Single substitutions in a nanobody against dihydroneopterin aldolase

The starting design is a 118-residue nanobody (VHH) modelled against dihydroneopterin aldolase from Alphaproteobacteria, a folate biosynthesis enzyme; the target sequence may be just one domain of it.

Starting nanobody: QVQLVESGGGLVQPGGSLRLSCVDSRSIAGYLFMNWYRQAPGKERELVAALFSGGSTYYADSVKGRFTISRDNAKNTVYLQMRDLKPEDTAVYYCNLADLATGRRLPWGQGTQVTVSS

Target: MADTQTISLSDIPVRLALGVPEAERARLQDVLVSLSLTVEAPPSPTRDDLAQTIDYDAIIHFLHDGLPAEGPIQLIETVADRIAAFVLSLSARIEAVEVRVKKPSVLAAPAMVSVSLTRHADPARRRQGLSIAEGGR

The nanobody sits mainly on the target's helices. In CDR1, its L32 lies against the target's F62, E70 and R82, and its F33 against A85, F86 and S89. In CDR2, F52 rests on the target's H61, F62, G66 and F86, while Y58 reaches the patch around D55. The binder's R105, in CDR3, and Y37, in the framework, both meet the target's S89, and framework E44 forms a salt bridge with the target's R93. Numbering runs sequentially along each chain and follows no antibody scheme.

All structures and binding changes here come from a computer model judging predicted interfaces, and none is measured.

1. Is L32->W a good idea or a bad idea for binding? A bad idea, as predicted binding drops. The CDR1 leucine fits against the target's F62, E70 and R82, whereas with tryptophan the model finds no reliable way to seat the nanobody. The large, rigid indole may need more room than this spot offers. The starting design stays.

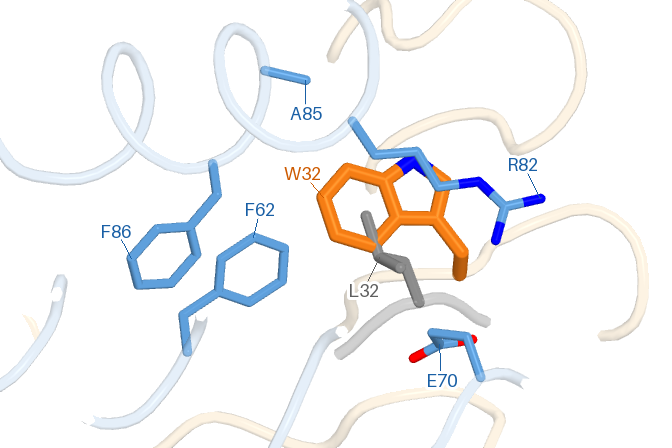
L32->W beside the target's F62, E70, R82, A85 and F86, with the old side chain in gray, the new one in orange and target residues in blue. These views use one predicted model apiece and draw its polar contacts as dashes; the description keeps to bonds found in a majority of the models.

2. Is the L100->R variant a poorer binder than the best design so far? No, it is predicted to be a far better one. Leucine at this CDR3 position only brushes the target's E70 and R82. Arginine forms a salt bridge with E70, which probably outweighs both its closeness to the positive R82 and the loss of the hydrogen bond from the binder's E44 to the target's S91. R100 is carried forward.

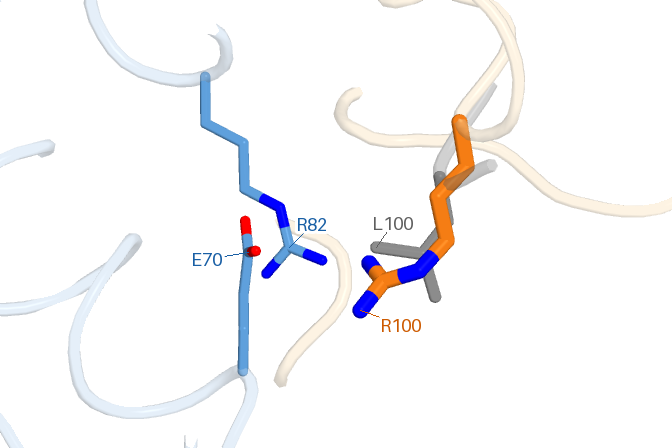
L100->R with the target's E70 and R82.

3. If we swap in L32->K, does the nanobody hold on to the target any differently? Yes, its modelled hold is much weaker. In the best design so far, L32 leans on the target's R82; with lysine, the placement of the nanobody becomes uncertain. A likely reason is that a greasy contact gives way to a positive charge beside another positive charge. Leucine stays.

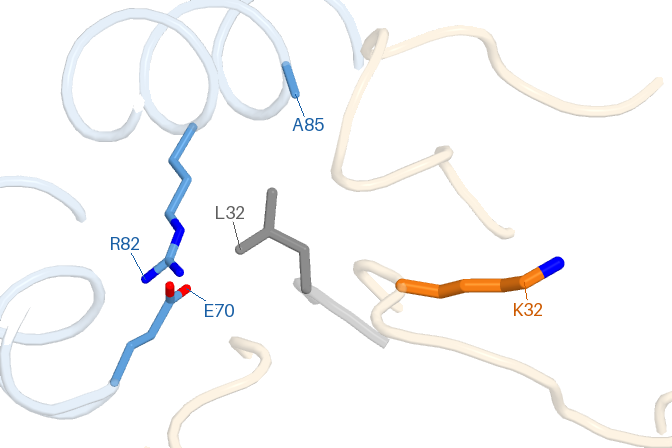
L32->K near the target's E70, R82 and A85.

4. Is binding worse or better with P107->A? Better, the model predicts. The CDR3 proline has no lasting contact with the target, and alanine only grazes the target's A133 and E134. Such light touches hardly explain the gain, though removing proline's ring may let the end of the loop settle more comfortably. A107 joins R100 in the best design so far.

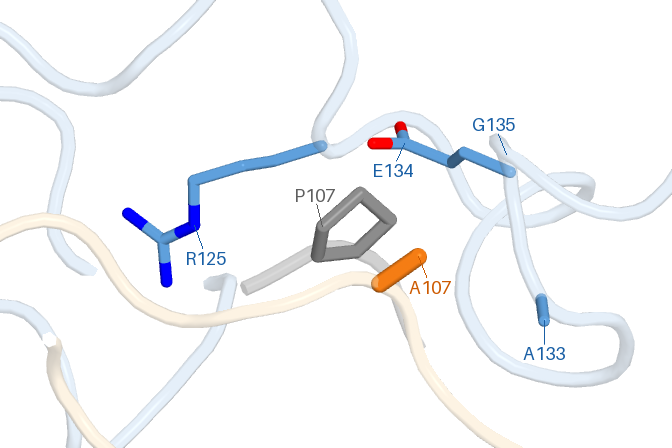
P107->A with the target's R125, A133, E134 and G135.

5. What about F52->M, good or bad for binding? Bad, with a steep fall in predicted affinity. The CDR2 phenylalanine nestles against the target's F62, G66 and F86, and the methionine variant yields no trustworthy complex. Methionine is also hydrophobic, so this patch seems to need more than that, perhaps a flat, rigid ring to meet the target's own aromatic rings. F52 is kept.

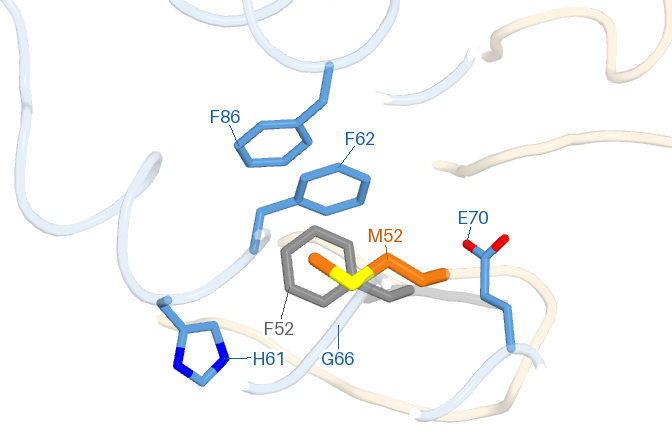
F52->M among the target's H61, F62, G66, E70 and F86.

6. Does S53->I make a poorer binder than the best design so far? Yes, a poorer one by prediction. The CDR2 serine scarcely reaches the target's E70, while isoleucine presses against it, and the binder's S56 gains a hydrogen bond to the backbone of the target's D65. The added contact does not pay, possibly because a greasy side chain screens E70's carboxylate from water without offering it a polar partner. Serine stays.

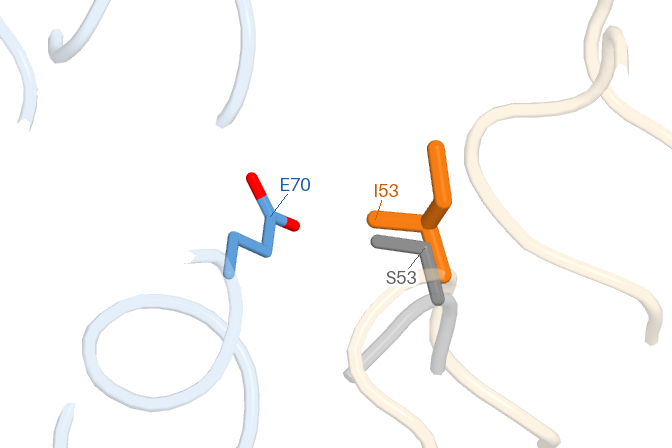
S53->I next to the target's E70.

7. With F52->R swapped in, does the nanobody's hold change? Yes, it is expected to weaken sharply. The model can no longer place the binder with confidence once the ring that lies on the target's F62, G66 and F86 is gone. Charge is probably unwelcome on this nonpolar patch, but neutral methionine also fares badly, so losing the ring is the simpler explanation for both. The substitution is dropped.

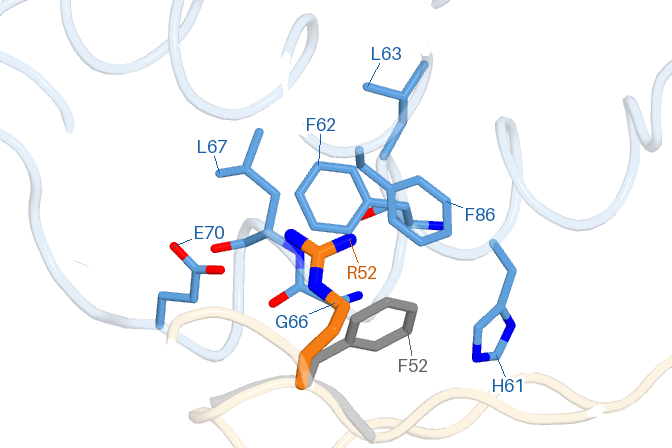
F52->R laid onto the earlier design's pose, with target residues including H61, F62, G66, E70 and F86.

8. Is binding worse or better with L32->F? Much worse, in the prediction. Leucine rests on the target's R82, but phenylalanine finds no steady partner and the nanobody shifts. The binder's F33 picks up the target's F62 and lets go of S89, and the binder's T57 loses its backbone hydrogen bond to the target's H61. Together with tryptophan and lysine, this suggests that position 32 suits a moderately sized aliphatic side chain, and leucine remains.

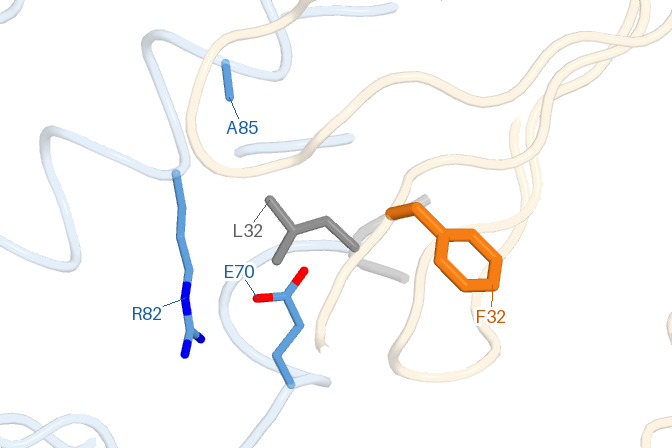
L32->F near the target's E70, R82 and A85.

9. Good idea or bad idea, F33->L? A bad one, since computed binding falls a long way. This CDR1 phenylalanine covers the target's A85, F86 and S89 along one helix, and with leucine no dependable binding arrangement emerges. The smaller, branched side chain presumably cannot cover the same surface or meet F86 ring to ring. F33 stays.

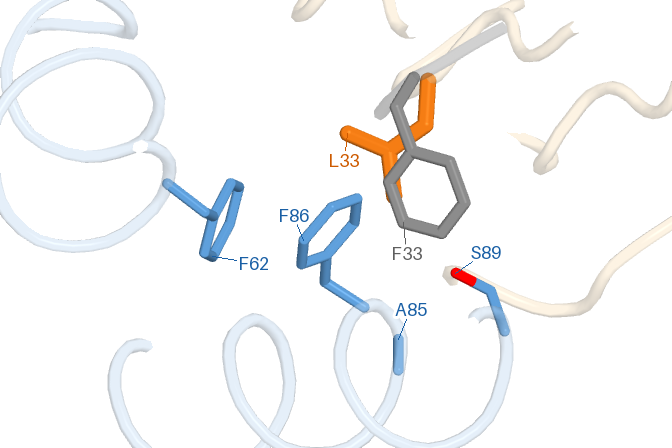
F33->L laid onto the earlier design's pose, with the target's F62, A85, F86 and S89.

10. Is the Y58->R variant a poorer binder than the best design so far? Yes, it is predicted to be far poorer. The CDR2 tyrosine hydrogen-bonds to the target's D55 and lies against D55, D57, A58 and H61. Arginine might look like a match for the aspartates, yet the model cannot settle on a complex. Opposite charge apparently does not replace a ring that fits the surface and positions a hydroxyl. Tyrosine is retained.

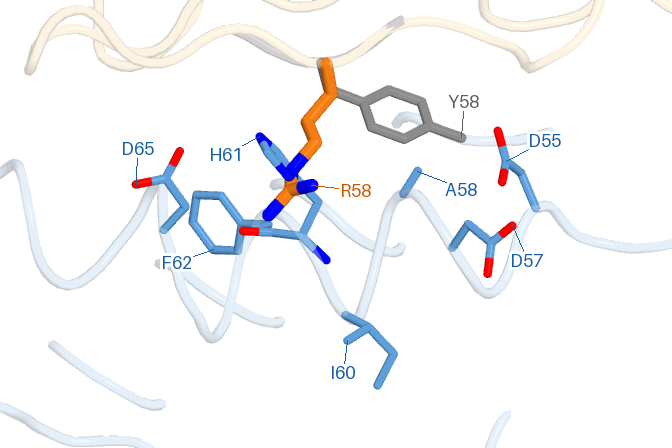
Y58->R laid onto the earlier design's pose, with target residues including D55, D57, A58 and H61.

11. If we swap in S56->T, does the nanobody hold on any differently? Not really; the modelled hold is about the same. The CDR2 serine skims the target's D65 and G66, and threonine skims these plus A69. The position seems to lie at the rim of the interface, where an extra methyl group matters little. The best design so far keeps serine.

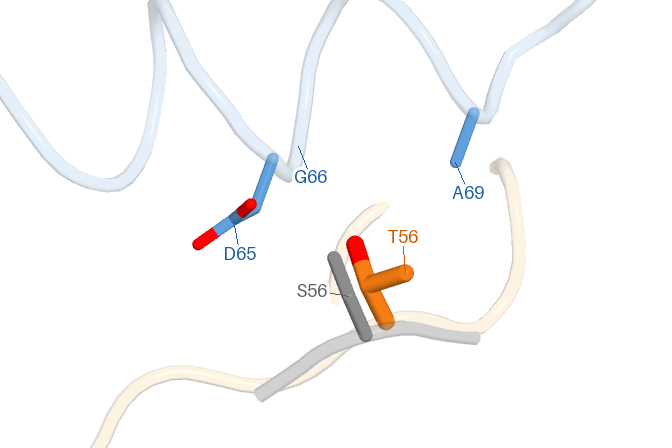
S56->T with the target's D65, G66 and A69.

12. Is binding worse or better with G103->H? Neither, as predicted binding is essentially unchanged. Glycine in CDR3 hardly meets the target's A85, whereas histidine hydrogen-bonds to the target's D81 and rests on D81 and R82. The nanobody shifts, however, losing the hydrogen bonds from its N35 to the target's S89 and from its T57 to the target's H61. Gains and losses appear to cancel, and glycine stays.

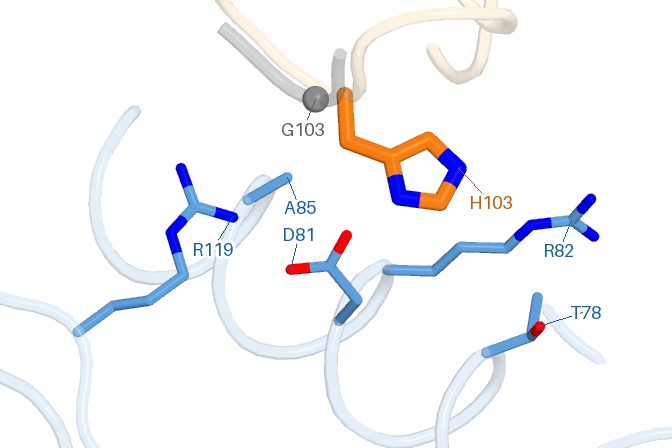
G103->H with the target's T78, D81, R82, A85 and R119.

13. Is R100->L, which restores the starting residue, a good or a bad idea? A bad idea, with a large predicted loss of binding. With leucine back, the model is unsure where the nanobody sits. By this stage R100 shows only its closeness to the target's R82, without the earlier salt bridge to E70, so its contacts do not explain its value. A looser attraction to E70 may still count. Arginine stays.

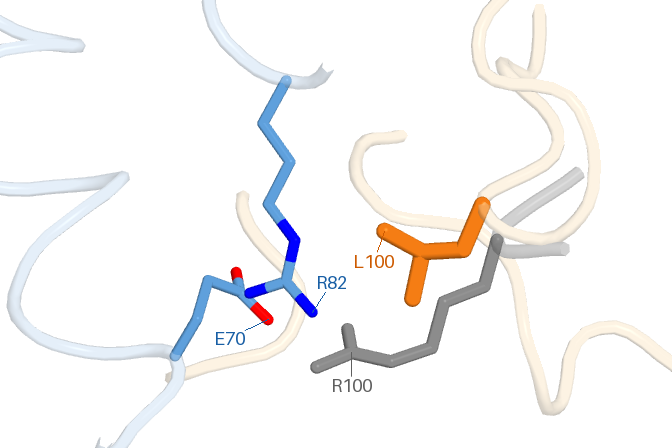
R100->L beside the target's E70 and R82.

14. Does R100->E give a poorer binder than the best design so far? Yes, a much poorer one in the model. Glutamate would remove the like-charge pairing with the target's R82 and might even attract it, but no convincing complex forms. Since arginine beats both a neutral and an acidic residue, the target's negative E70 may be the more important neighbour. R100 is kept.

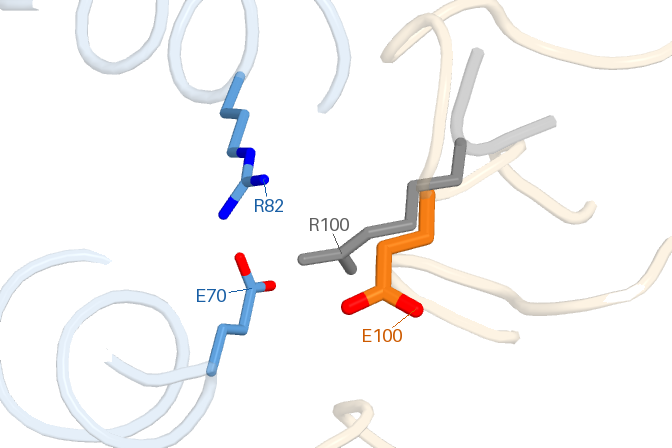
R100->E beside the target's E70 and R82.

15. Does swapping in Y58->D alter the nanobody's hold? Yes, the predicted hold is far weaker, and the binding position is left unresolved. Aspartate is too short to mimic tyrosine's spread over the target's D55, D57, A58 and H61, and it would bring negative charge to an acidic patch. With both charges faring badly here, the tyrosine's shape and hydrogen bond are probably what count. Y58 stays.

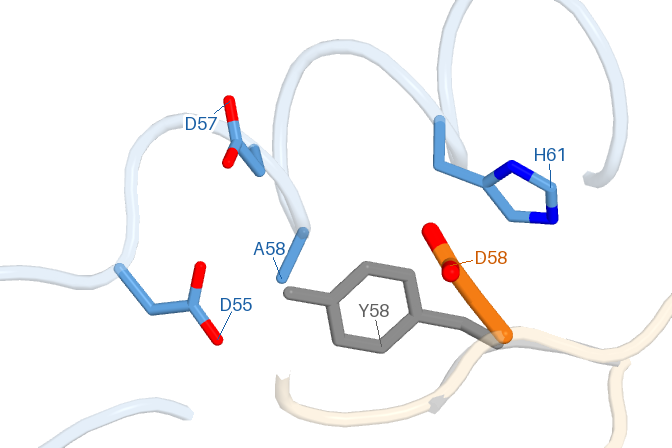
Y58->D laid onto the earlier design's pose, with the target's D55, D57, A58 and H61.

16. Is binding worse or better with R105->L? Better, according to the prediction. The CDR3 arginine lies on the target's S89 but sits close to the positive R125. Leucine keeps the S89 contact and makes a backbone hydrogen bond with R125, while the binder's W108 now rests on the target's Q128 and forms a backbone hydrogen bond with it. Removing the repulsion plausibly lets this target helix draw closer. L105 is carried forward with R100 and A107.

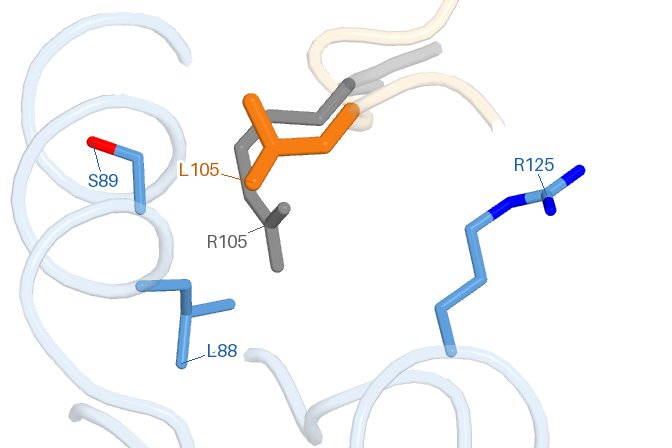
R105->L with the target's L88, S89 and R125.

17. And A107->W, good idea or bad? Bad, for computed binding drops heavily. Alanine now lightly touches the target's R125 and Q128. Tryptophan presses on R125, but the nanobody moves, the binder's L105 loses its hydrogen bond to R125, and W108 parts from Q128. Alanine outdoes both proline and tryptophan, which suggests that this position needs a small residue that leaves the backbone free. A107 stays.

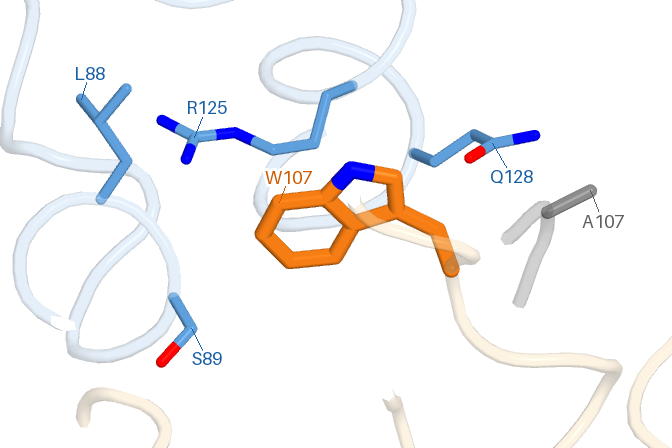
A107->W with the target's L88, S89, R125 and Q128.

18. Is the A50->P variant a poorer binder than the best design so far? Yes, it is expected to be poorer. The CDR2 alanine just reaches the target's F86, and proline sits more firmly on it. Yet the backbone hydrogen bonds from the binder's T57 to the target's H61 and from L105 to R125 disappear. An unfavourable pairing of the binder's D61 with the target's D57 also goes, evidently without making up the loss. Proline may distort the backbone leading into CDR2, and alanine stays.

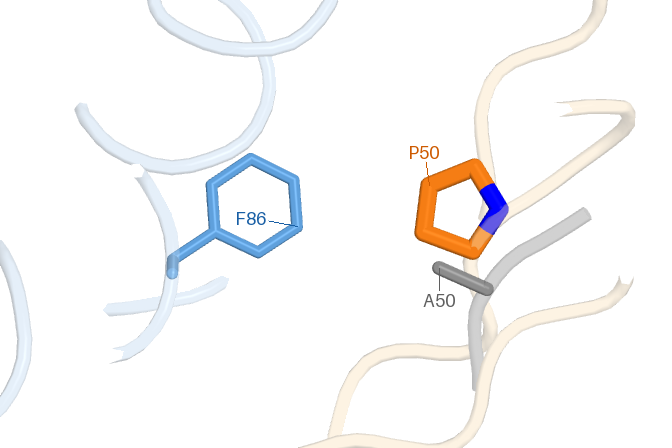
A50->P against the target's F86.

The best design overall is candidate 16, which carries L100->R, R105->L and P107->A. It has a confidently modelled interface and is predicted to bind far better than the starting design.

Final nanobody: QVQLVESGGGLVQPGGSLRLSCVDSRSIAGYLFMNWYRQAPGKERELVAALFSGGSTYYADSVKGRFTISRDNAKNTVYLQMRDLKPEDTAVYYCNLADRATGRLLAWGQGTQVTVSS

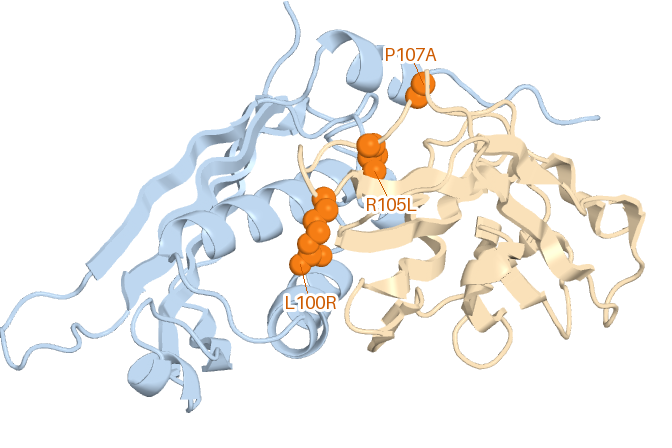
The whole final complex, with the target in pale blue, the binder in pale orange and the side chains that differ from the start as orange spheres.

What does this target want from a binder? The predictions favor aromatic side chains on its helical face: binder F33 on the target's A85, F86 and S89, binder F52 on F62, G66 and F86, and binder Y58 on the patch around D55. Beside the target's R82, they favor leucine at position 32 over a ring or a lysine. Hydrogen bonds from the binder's N35, Y37 and T57 and the E44 salt bridge accompany this core, though no candidate substitutes those residues.

In CDR3, the predictions favor arginine at 100, near the target's E70, an uncharged leucine at 105, near R125, and a small alanine at 107, which appears to leave room for W108 to meet the target's Q128. Positions 56 and 103 tolerate the substitutions tried, without predicted gain. The things to avoid are replacing the core rings, even with promising charges, putting greasy bulk at 53 or proline at 50, and adding a large side chain whose new contact costs established backbone hydrogen bonds.